Target: Metal-binding protein, from Cyanophyceae

Target sequence: MSKHILFICKSCNAKSEQEHTSDPSDGTKLLNQLQILHQTWPHQADLEIREVGCLWTCSSPCAVAFSAPDKATYLFTQVPATESAKALLKFGEHYLASNDGTIPWKHFPEALQSASIAKIPSV

Starting binder, a 69-residue minibinder: NHNIDIDEAEARLRKHLALNMGVARMYGPERGRRYLIDFFAEMIADMYDITDEREARAYAREVYRRLVN

Every structure, contact and change in binding described here is computed; nothing has been measured.

## Design 1: Phe39His + Glu42Tyr + Met43Glu

All three changes fall on the binder's second helix. In the starting design, Phe39 packs against the target's Ile117, Glu42 forms a salt bridge with the target's Lys119, and Met43 rests on the target's Trp105.

Together they are predicted to weaken binding, so the starting design stays the best so far. His39 now contacts the target's Ala118 and Lys119, with a side-chain hydrogen bond to the Lys119 backbone. Tyr42 reaches the target's Tyr74, Ile103, Trp105 and Lys119, while Glu43 stays against Trp105. Binder residue Asp49 loses its salt bridge with the target's Lys106, and Met47 loses Trp105. One likely cost is the acidic Glu43, a charged group against a largely nonpolar ring, but the three changes can't be separated.

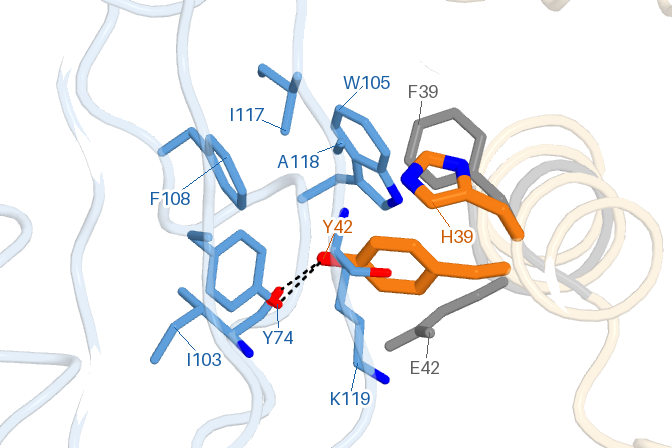
Close-up of Phe39His and Glu42Tyr near the target's Tyr74, Ile103, Trp105, Phe108, Ile117, Ala118 and Lys119, with the old side chains gray, the new ones orange and the target's residues blue. Throughout, dashed lines are the polar contacts of just the one model drawn; the text follows the consensus of the predictions, so the two can differ.

## Design 2: Phe39Met + Met43Ile

The same two helix 2 positions change again, this time to nonpolar side chains. Phe39 starts on the target's Ile117 and Met43 on its Trp105.

Computed binding goes down, and neither change is kept. Met39 shifts to the target's Trp105 and Ala118, and Ile43 still touches Trp105. Nearby, the binder's Asp46 moves its hydrogen bond from the backbone of Trp105 to that of Lys106 and leaves Pro104. Greasiness alone seems not to be enough here; the loss of the aromatic ring at 39 may matter, though the pair was tested only together.

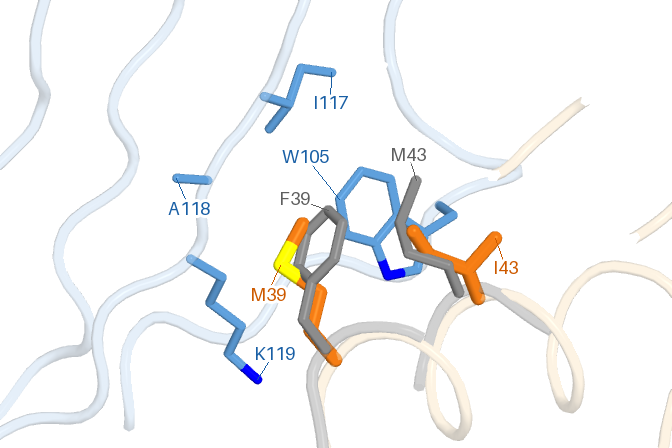
Close-up of Phe39Met and Met43Ile beside the target's Trp105, Ile117, Ala118 and Lys119.

## Design 3: Lys15Pro + Tyr35Asp

Lys15, on the binder's first helix, makes a side-chain hydrogen bond to the backbone of the target's Gln113, and its own backbone bonds to Ser116. Tyr35, on helix 2, hydrogen-bonds to the backbone of the target's Lys119 and packs on Pro121.

Predicted affinity falls sharply, and the best design so far is unchanged. Pro15 keeps only the backbone bond to Ser116, and Asp35 keeps only the contact with Pro121. New contacts from the binder's Tyr27, Arg31 and Phe39 don't make up the difference. The likely reason is the loss of two side-chain hydrogen bonds, but this pair doesn't show which loss costs more.

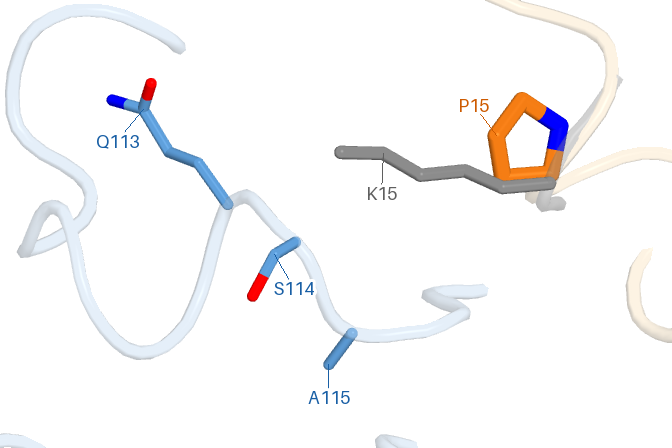
Close-up of Lys15Pro near the target's Gln113, Ser114 and Ala115.

## Design 4: Tyr35Glu

Here Tyr35 changes alone, from the same starting contacts: the hydrogen bond to the Lys119 backbone and the packing on Pro121.

This single change is predicted to weaken binding greatly, so Tyr35 stays. Glu35 still touches the target's Pro121 but no longer bonds to the Lys119 backbone. The binder's Asp46 also leaves Pro104, and Asp49 loses its salt bridge with Lys106. A negative charge close to Lys119 might have been expected to help; the tyrosine's ring and hydrogen bond appear to be worth more.

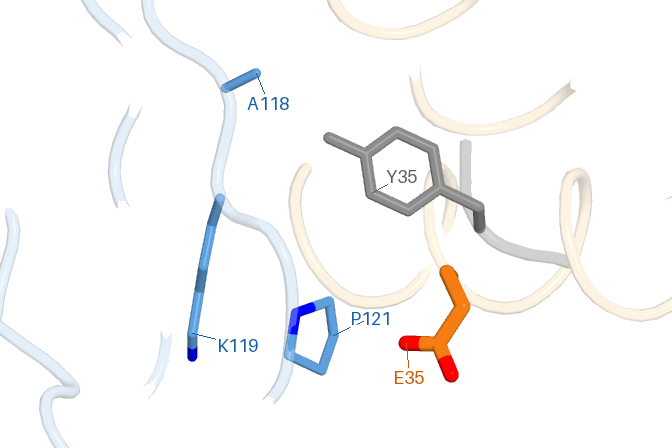
Close-up of Tyr35Glu near the target's Ala118, Lys119 and Pro121.

## Design 5: His16Val + Met47Ile

His16 sits on helix 1, against the target's Ser116 and Ile117, with a side-chain hydrogen bond to the Ile117 backbone. Met47, on helix 2, packs on the target's Trp105.

The pair ranks far worse and is dropped. Val16 still touches Ser116 and Ile117, and Ile47 still touches Trp105. What goes is the hydrogen bond from position 16, which valine's side chain cannot make, along with both hydrogen bonds from the binder's Lys15. That loss of polar contacts probably explains much of the drop, though two changes were made.

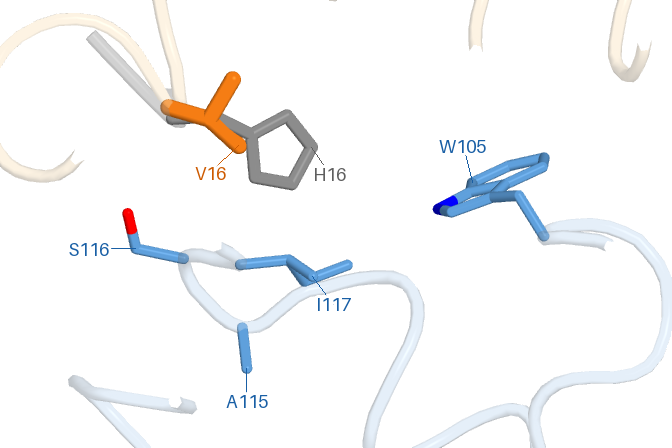
Close-up of His16Val near the target's Trp105, Ala115, Ser116 and Ile117.

## Design 6: Phe39Ala

Phe39 now changes by itself. Its ring packs on the target's Ile117 in the best design so far.

Computed binding goes down, and Phe39 is retained. Ala39 makes no lasting contact with the target, and the neighboring Met43 loses its hold on Trp105. Alanine is probably just too small to fill the space the ring occupied.

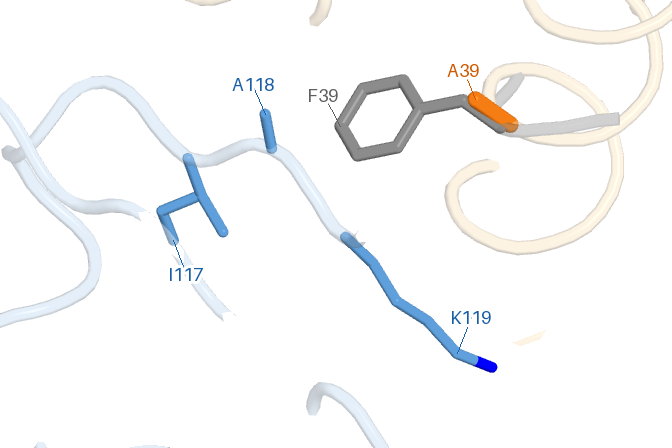
Close-up of Phe39Ala near the target's Ile117, Ala118 and Lys119.

## Design 7: Lys15Arg + Met47Ile

Lys15 again starts with its side chain bonded to the Gln113 backbone and its own backbone bonded to Ser116. Met47 again starts on Trp105.

Predicted affinity is about level with the best design so far, and the changes are not carried forward. Arg15 keeps both hydrogen bonds and also packs on the target's Ser114 and Ala115, while Ile47 loses steady contact with the target. A gain at one position may offset a loss at the other, but the pair can't show that.

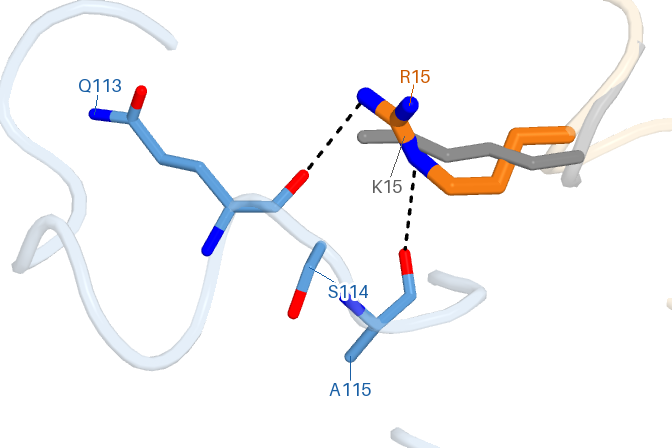
Close-up of Lys15Arg near the target's Gln113, Ser114 and Ala115.

## Design 8: Met43Tyr

Met43, on helix 2, lies against the target's Trp105. This design changes it alone.

The change is predicted to strengthen binding, and Tyr43 becomes part of the best design so far. Tyr43 stays on Trp105, and the binder's Phe39 now also reaches Trp105 and Lys119. An aromatic side chain probably suits the broad tryptophan ring better than methionine's flexible chain.

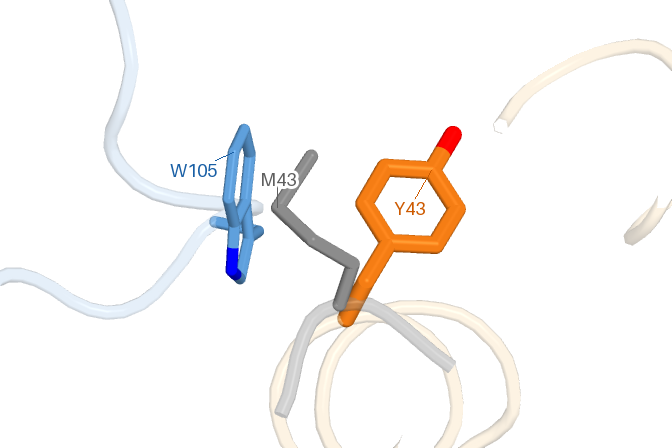
Close-up of Met43Tyr against the target's Trp105.

## Design 9: Leu19Tyr

Leu19 is on helix 1, in a nonpolar patch formed by the target's Leu75, Thr77, Ile117 and Ala118.

Swapping it for tyrosine makes the design rank far worse, and Leu19 stays. The model doesn't place Tyr19 reliably, so its new contacts can't be described. The likely problem is size: a bulkier, more polar side chain in a spot that leucine fills.

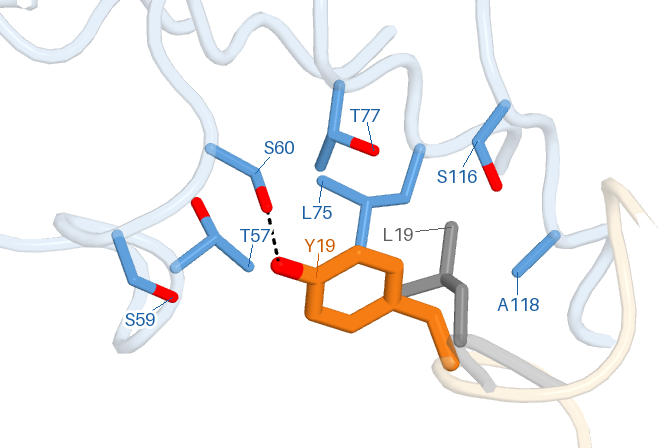
Close-up of Leu19Tyr near the target's Thr57, Ser59, Ser60, Leu75, Thr77, Ser116 and Ala118.

## Design 10: Val23Leu + Tyr35Asp + Asp49Glu

Val23, on helix 1, packs on the target's Ile120. Tyr35 bonds to the Lys119 backbone and packs on Lys119 and Pro121. Asp49, in a loop, forms a salt bridge with the target's Lys106.

Predicted affinity falls by a large margin, and none of the three is kept. Leu23 still covers Ile120 and Glu49 still pairs with Lys106, but Asp35 only grazes Pro121. Position 35 is therefore the probable source of the loss, in line with the single change to glutamate there.

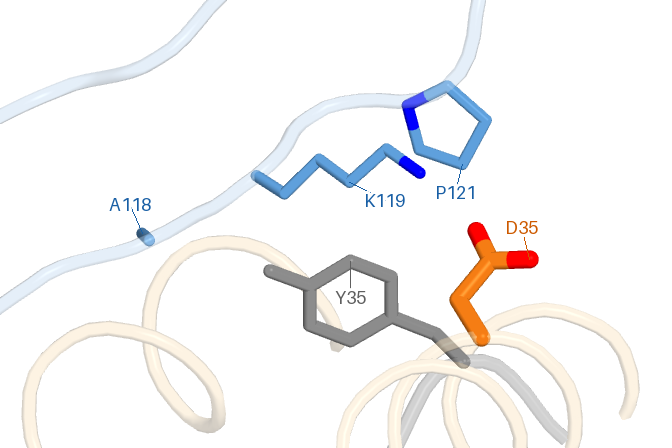
Close-up of Tyr35Asp near the target's Ala118, Lys119 and Pro121.

## Design 11: Phe39Trp + Tyr43Phe

Both positions keep an aromatic ring. Phe39 touches the target's Trp105, Ile117, Ala118 and Lys119; Tyr43 packs on Trp105.

The double change is predicted to weaken binding, so Phe39 and Tyr43 remain. Trp39 holds Trp105 and Lys119 but gives up Ile117 and Ala118. Phe43 stays on Trp105, and the binder's Val23 loses Ile120. Tryptophan may be too large for position 39, though the loss of tyrosine's hydroxyl at 43 could also contribute.

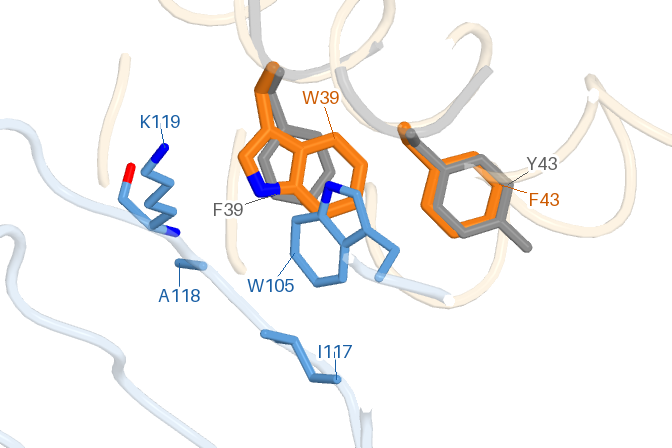
Close-up of Phe39Trp and Tyr43Phe near the target's Trp105, Ile117, Ala118 and Lys119.

## Design 12: Met47Ile + Glu53Pro

Met47 touches the target's Trp105 and Lys106. Glu53, on the binder's third helix, has no steady contact with the target.

Computed binding barely moves, and the best design so far stands. Ile47 keeps Trp105 but not Lys106, and Pro53 remains clear of the target. Position 47 seems tolerant of either nonpolar side chain.

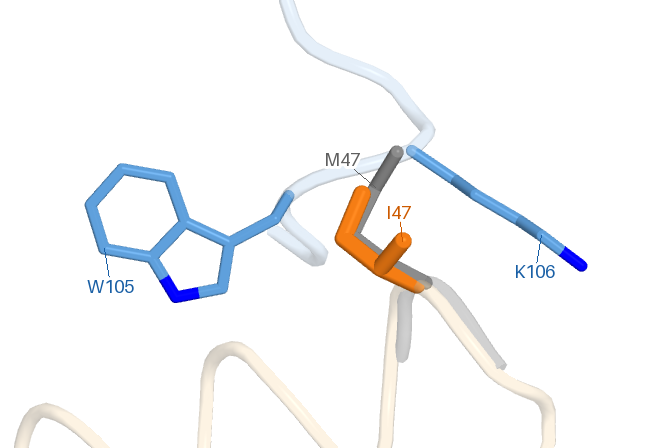
Close-up of Met47Ile near the target's Trp105 and Lys106.

## Design 13: His16Ile + Tyr27Val

His16 packs on the target's Ser116 and Ile117 and hydrogen-bonds to the Ile117 backbone. Tyr27, also on helix 1, only brushes Ile120 and Pro121.

The pair ranks far worse and is set aside. Neither new side chain is placed reliably, so the contacts explain little. Still, isoleucine, like valine before it, cannot supply histidine's side-chain hydrogen bond, which is the likelier cause.

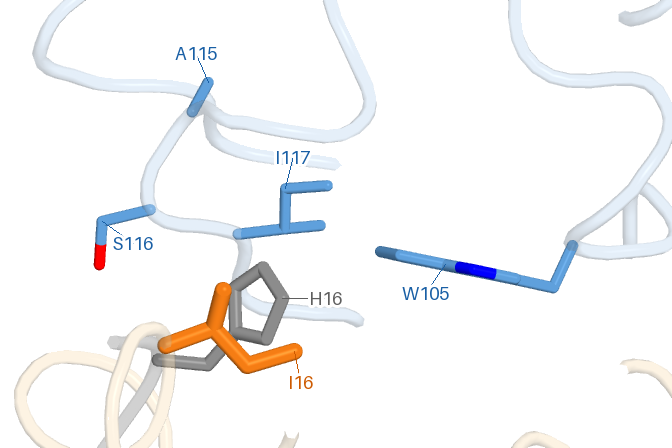
Close-up of His16Ile near the target's Trp105, Ala115, Ser116 and Ile117.

## Design 14: Tyr43His

Tyr43 packs on the target's Trp105 and here changes alone, to a smaller ring.

Predicted affinity falls, and Tyr43 stays. His43 still touches Trp105, so the contact list doesn't account for the result. Histidine's smaller, more polar ring may simply cover the tryptophan less well.

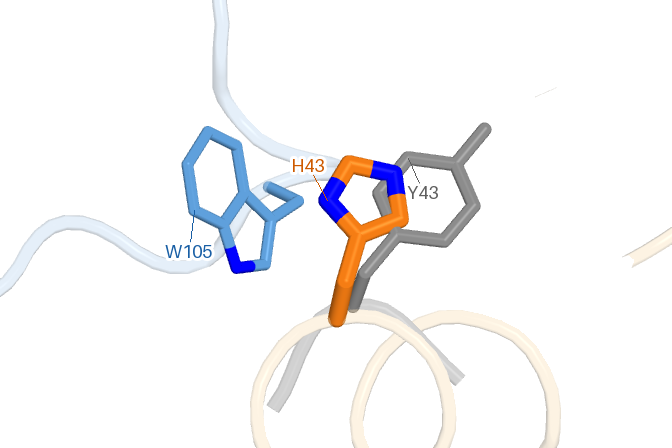
Close-up of Tyr43His against the target's Trp105.

## Design 15: Lys15Arg + Gly22Arg + Glu30Arg

Lys15 has its two hydrogen bonds, to Gln113 and Ser116. Gly22, on helix 1, and Glu30, on helix 2, make no steady contact with the target.

The trio is predicted to strengthen binding, and all three arginines enter the best design so far. Arg15 keeps both bonds and adds packing on the target's Ser114 and Ala115. Arg22 packs on the target's Trp56 and hydrogen-bonds to its backbone, and the binder's Met26 reaches Trp56 too. Arg30 touches nothing steadily. The new contacts at 22 are a plausible source of the gain, but no variant isolates them.

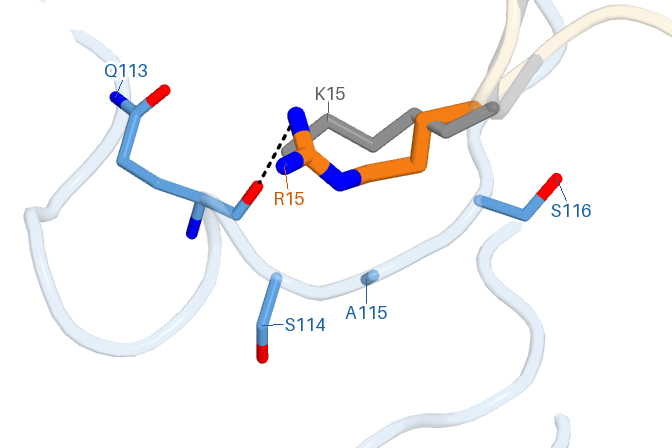
Close-up of Lys15Arg near the target's Gln113, Ser114, Ala115 and Ser116.

## Design 16: Asp46Phe

Asp46, on helix 2, packs on the target's Pro104 and Trp105 and hydrogen-bonds to the Trp105 backbone.

Changing it to phenylalanine is predicted to weaken binding severely, so Asp46 stays. Phe46 packs on Trp105 and Lys106 but cannot replace the side-chain hydrogen bond. The binder's Phe39 and Glu42 also lose contacts with Lys119. Added nonpolar surface appears not to repay the lost polar contact.

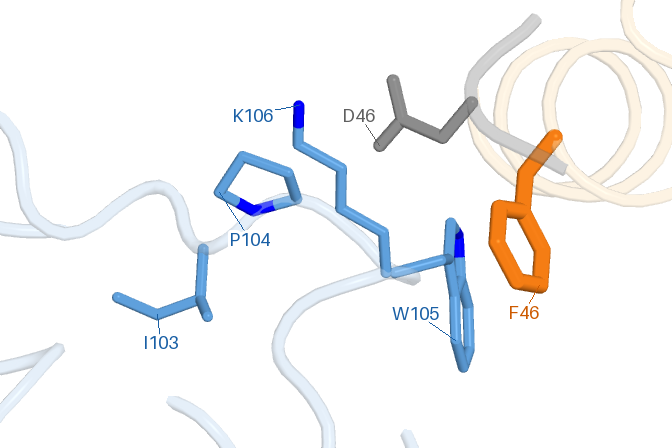
Close-up of Asp46Phe near the target's Ile103, Pro104, Trp105 and Lys106.

## Design 17: Glu10Ala + Glu42Gln

Glu10, on helix 1, has no steady contact with the target. Glu42, on helix 2, forms a salt bridge with the target's Lys119.

Together the changes rank better and are carried forward. Gln42 exchanges the salt bridge for hydrogen bonds to Lys119 and to the backbone of Ile103, and it packs on Trp105. The binder's His16 also gains Trp105, while Arg15 loses Ala115. Glutamine's neutral, polar side chain may suit this mixed surface, but Glu10Ala could share the credit.

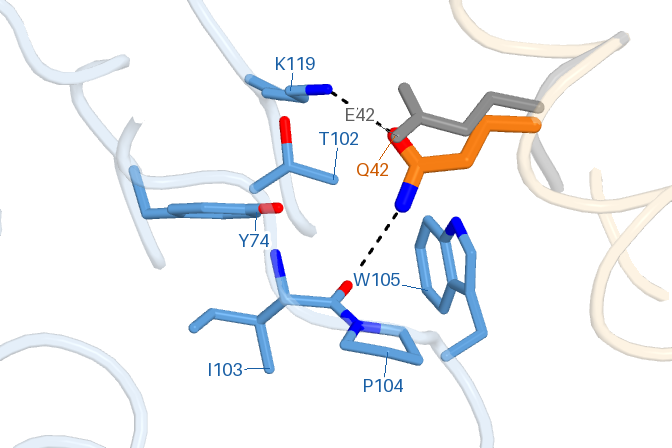
Close-up of Glu42Gln near the target's Tyr74, Thr102, Ile103, Pro104, Trp105 and Lys119.

This last design is the best overall, and its computed binding is far stronger than the starting design's.

Final binder sequence: NHNIDIDEAAARLRRHLALNMRVARMYGPRRGRRYLIDFFAQYIADMYDITDEREARAYAREVYRRLVN

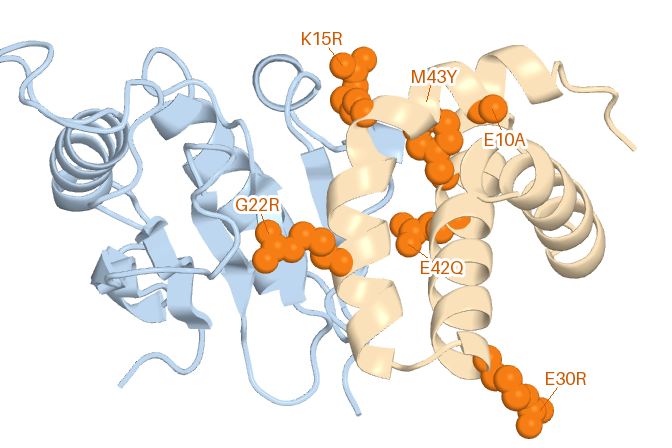
The whole final complex, with the target pale blue, the binder pale orange, and the side chains that differ from the start shown as orange spheres.

## What this target wants from a binder

The predictions favor two binder helices that combine nonpolar packing with side-chain hydrogen bonds to the target's backbone. On helix 1, leucine suits position 19, and tyrosine there is costly. Histidine is favored at 16: both nonpolar replacements came with large losses, though each had a companion change. A long, basic side chain fits position 15, and arginine at 22 looks promising, though it was tested only in a group.

On helix 2, Tyr35 is the clearest requirement, since an acid there is costly even as a single change. Asp46 also matters, and phenylalanine is a poor substitute. Position 39 favors phenylalanine: alanine alone is worse, and histidine, methionine and tryptophan did worse in combinations. Position 43 favors tyrosine against the target's Trp105, over both methionine and histidine. Glutamine looks suitable at 42, with the credit still shared, while 47 accepts methionine or isoleucine.

What to avoid, on these predictions, is trading a side chain that both packs and hydrogen-bonds for one that does only half the job.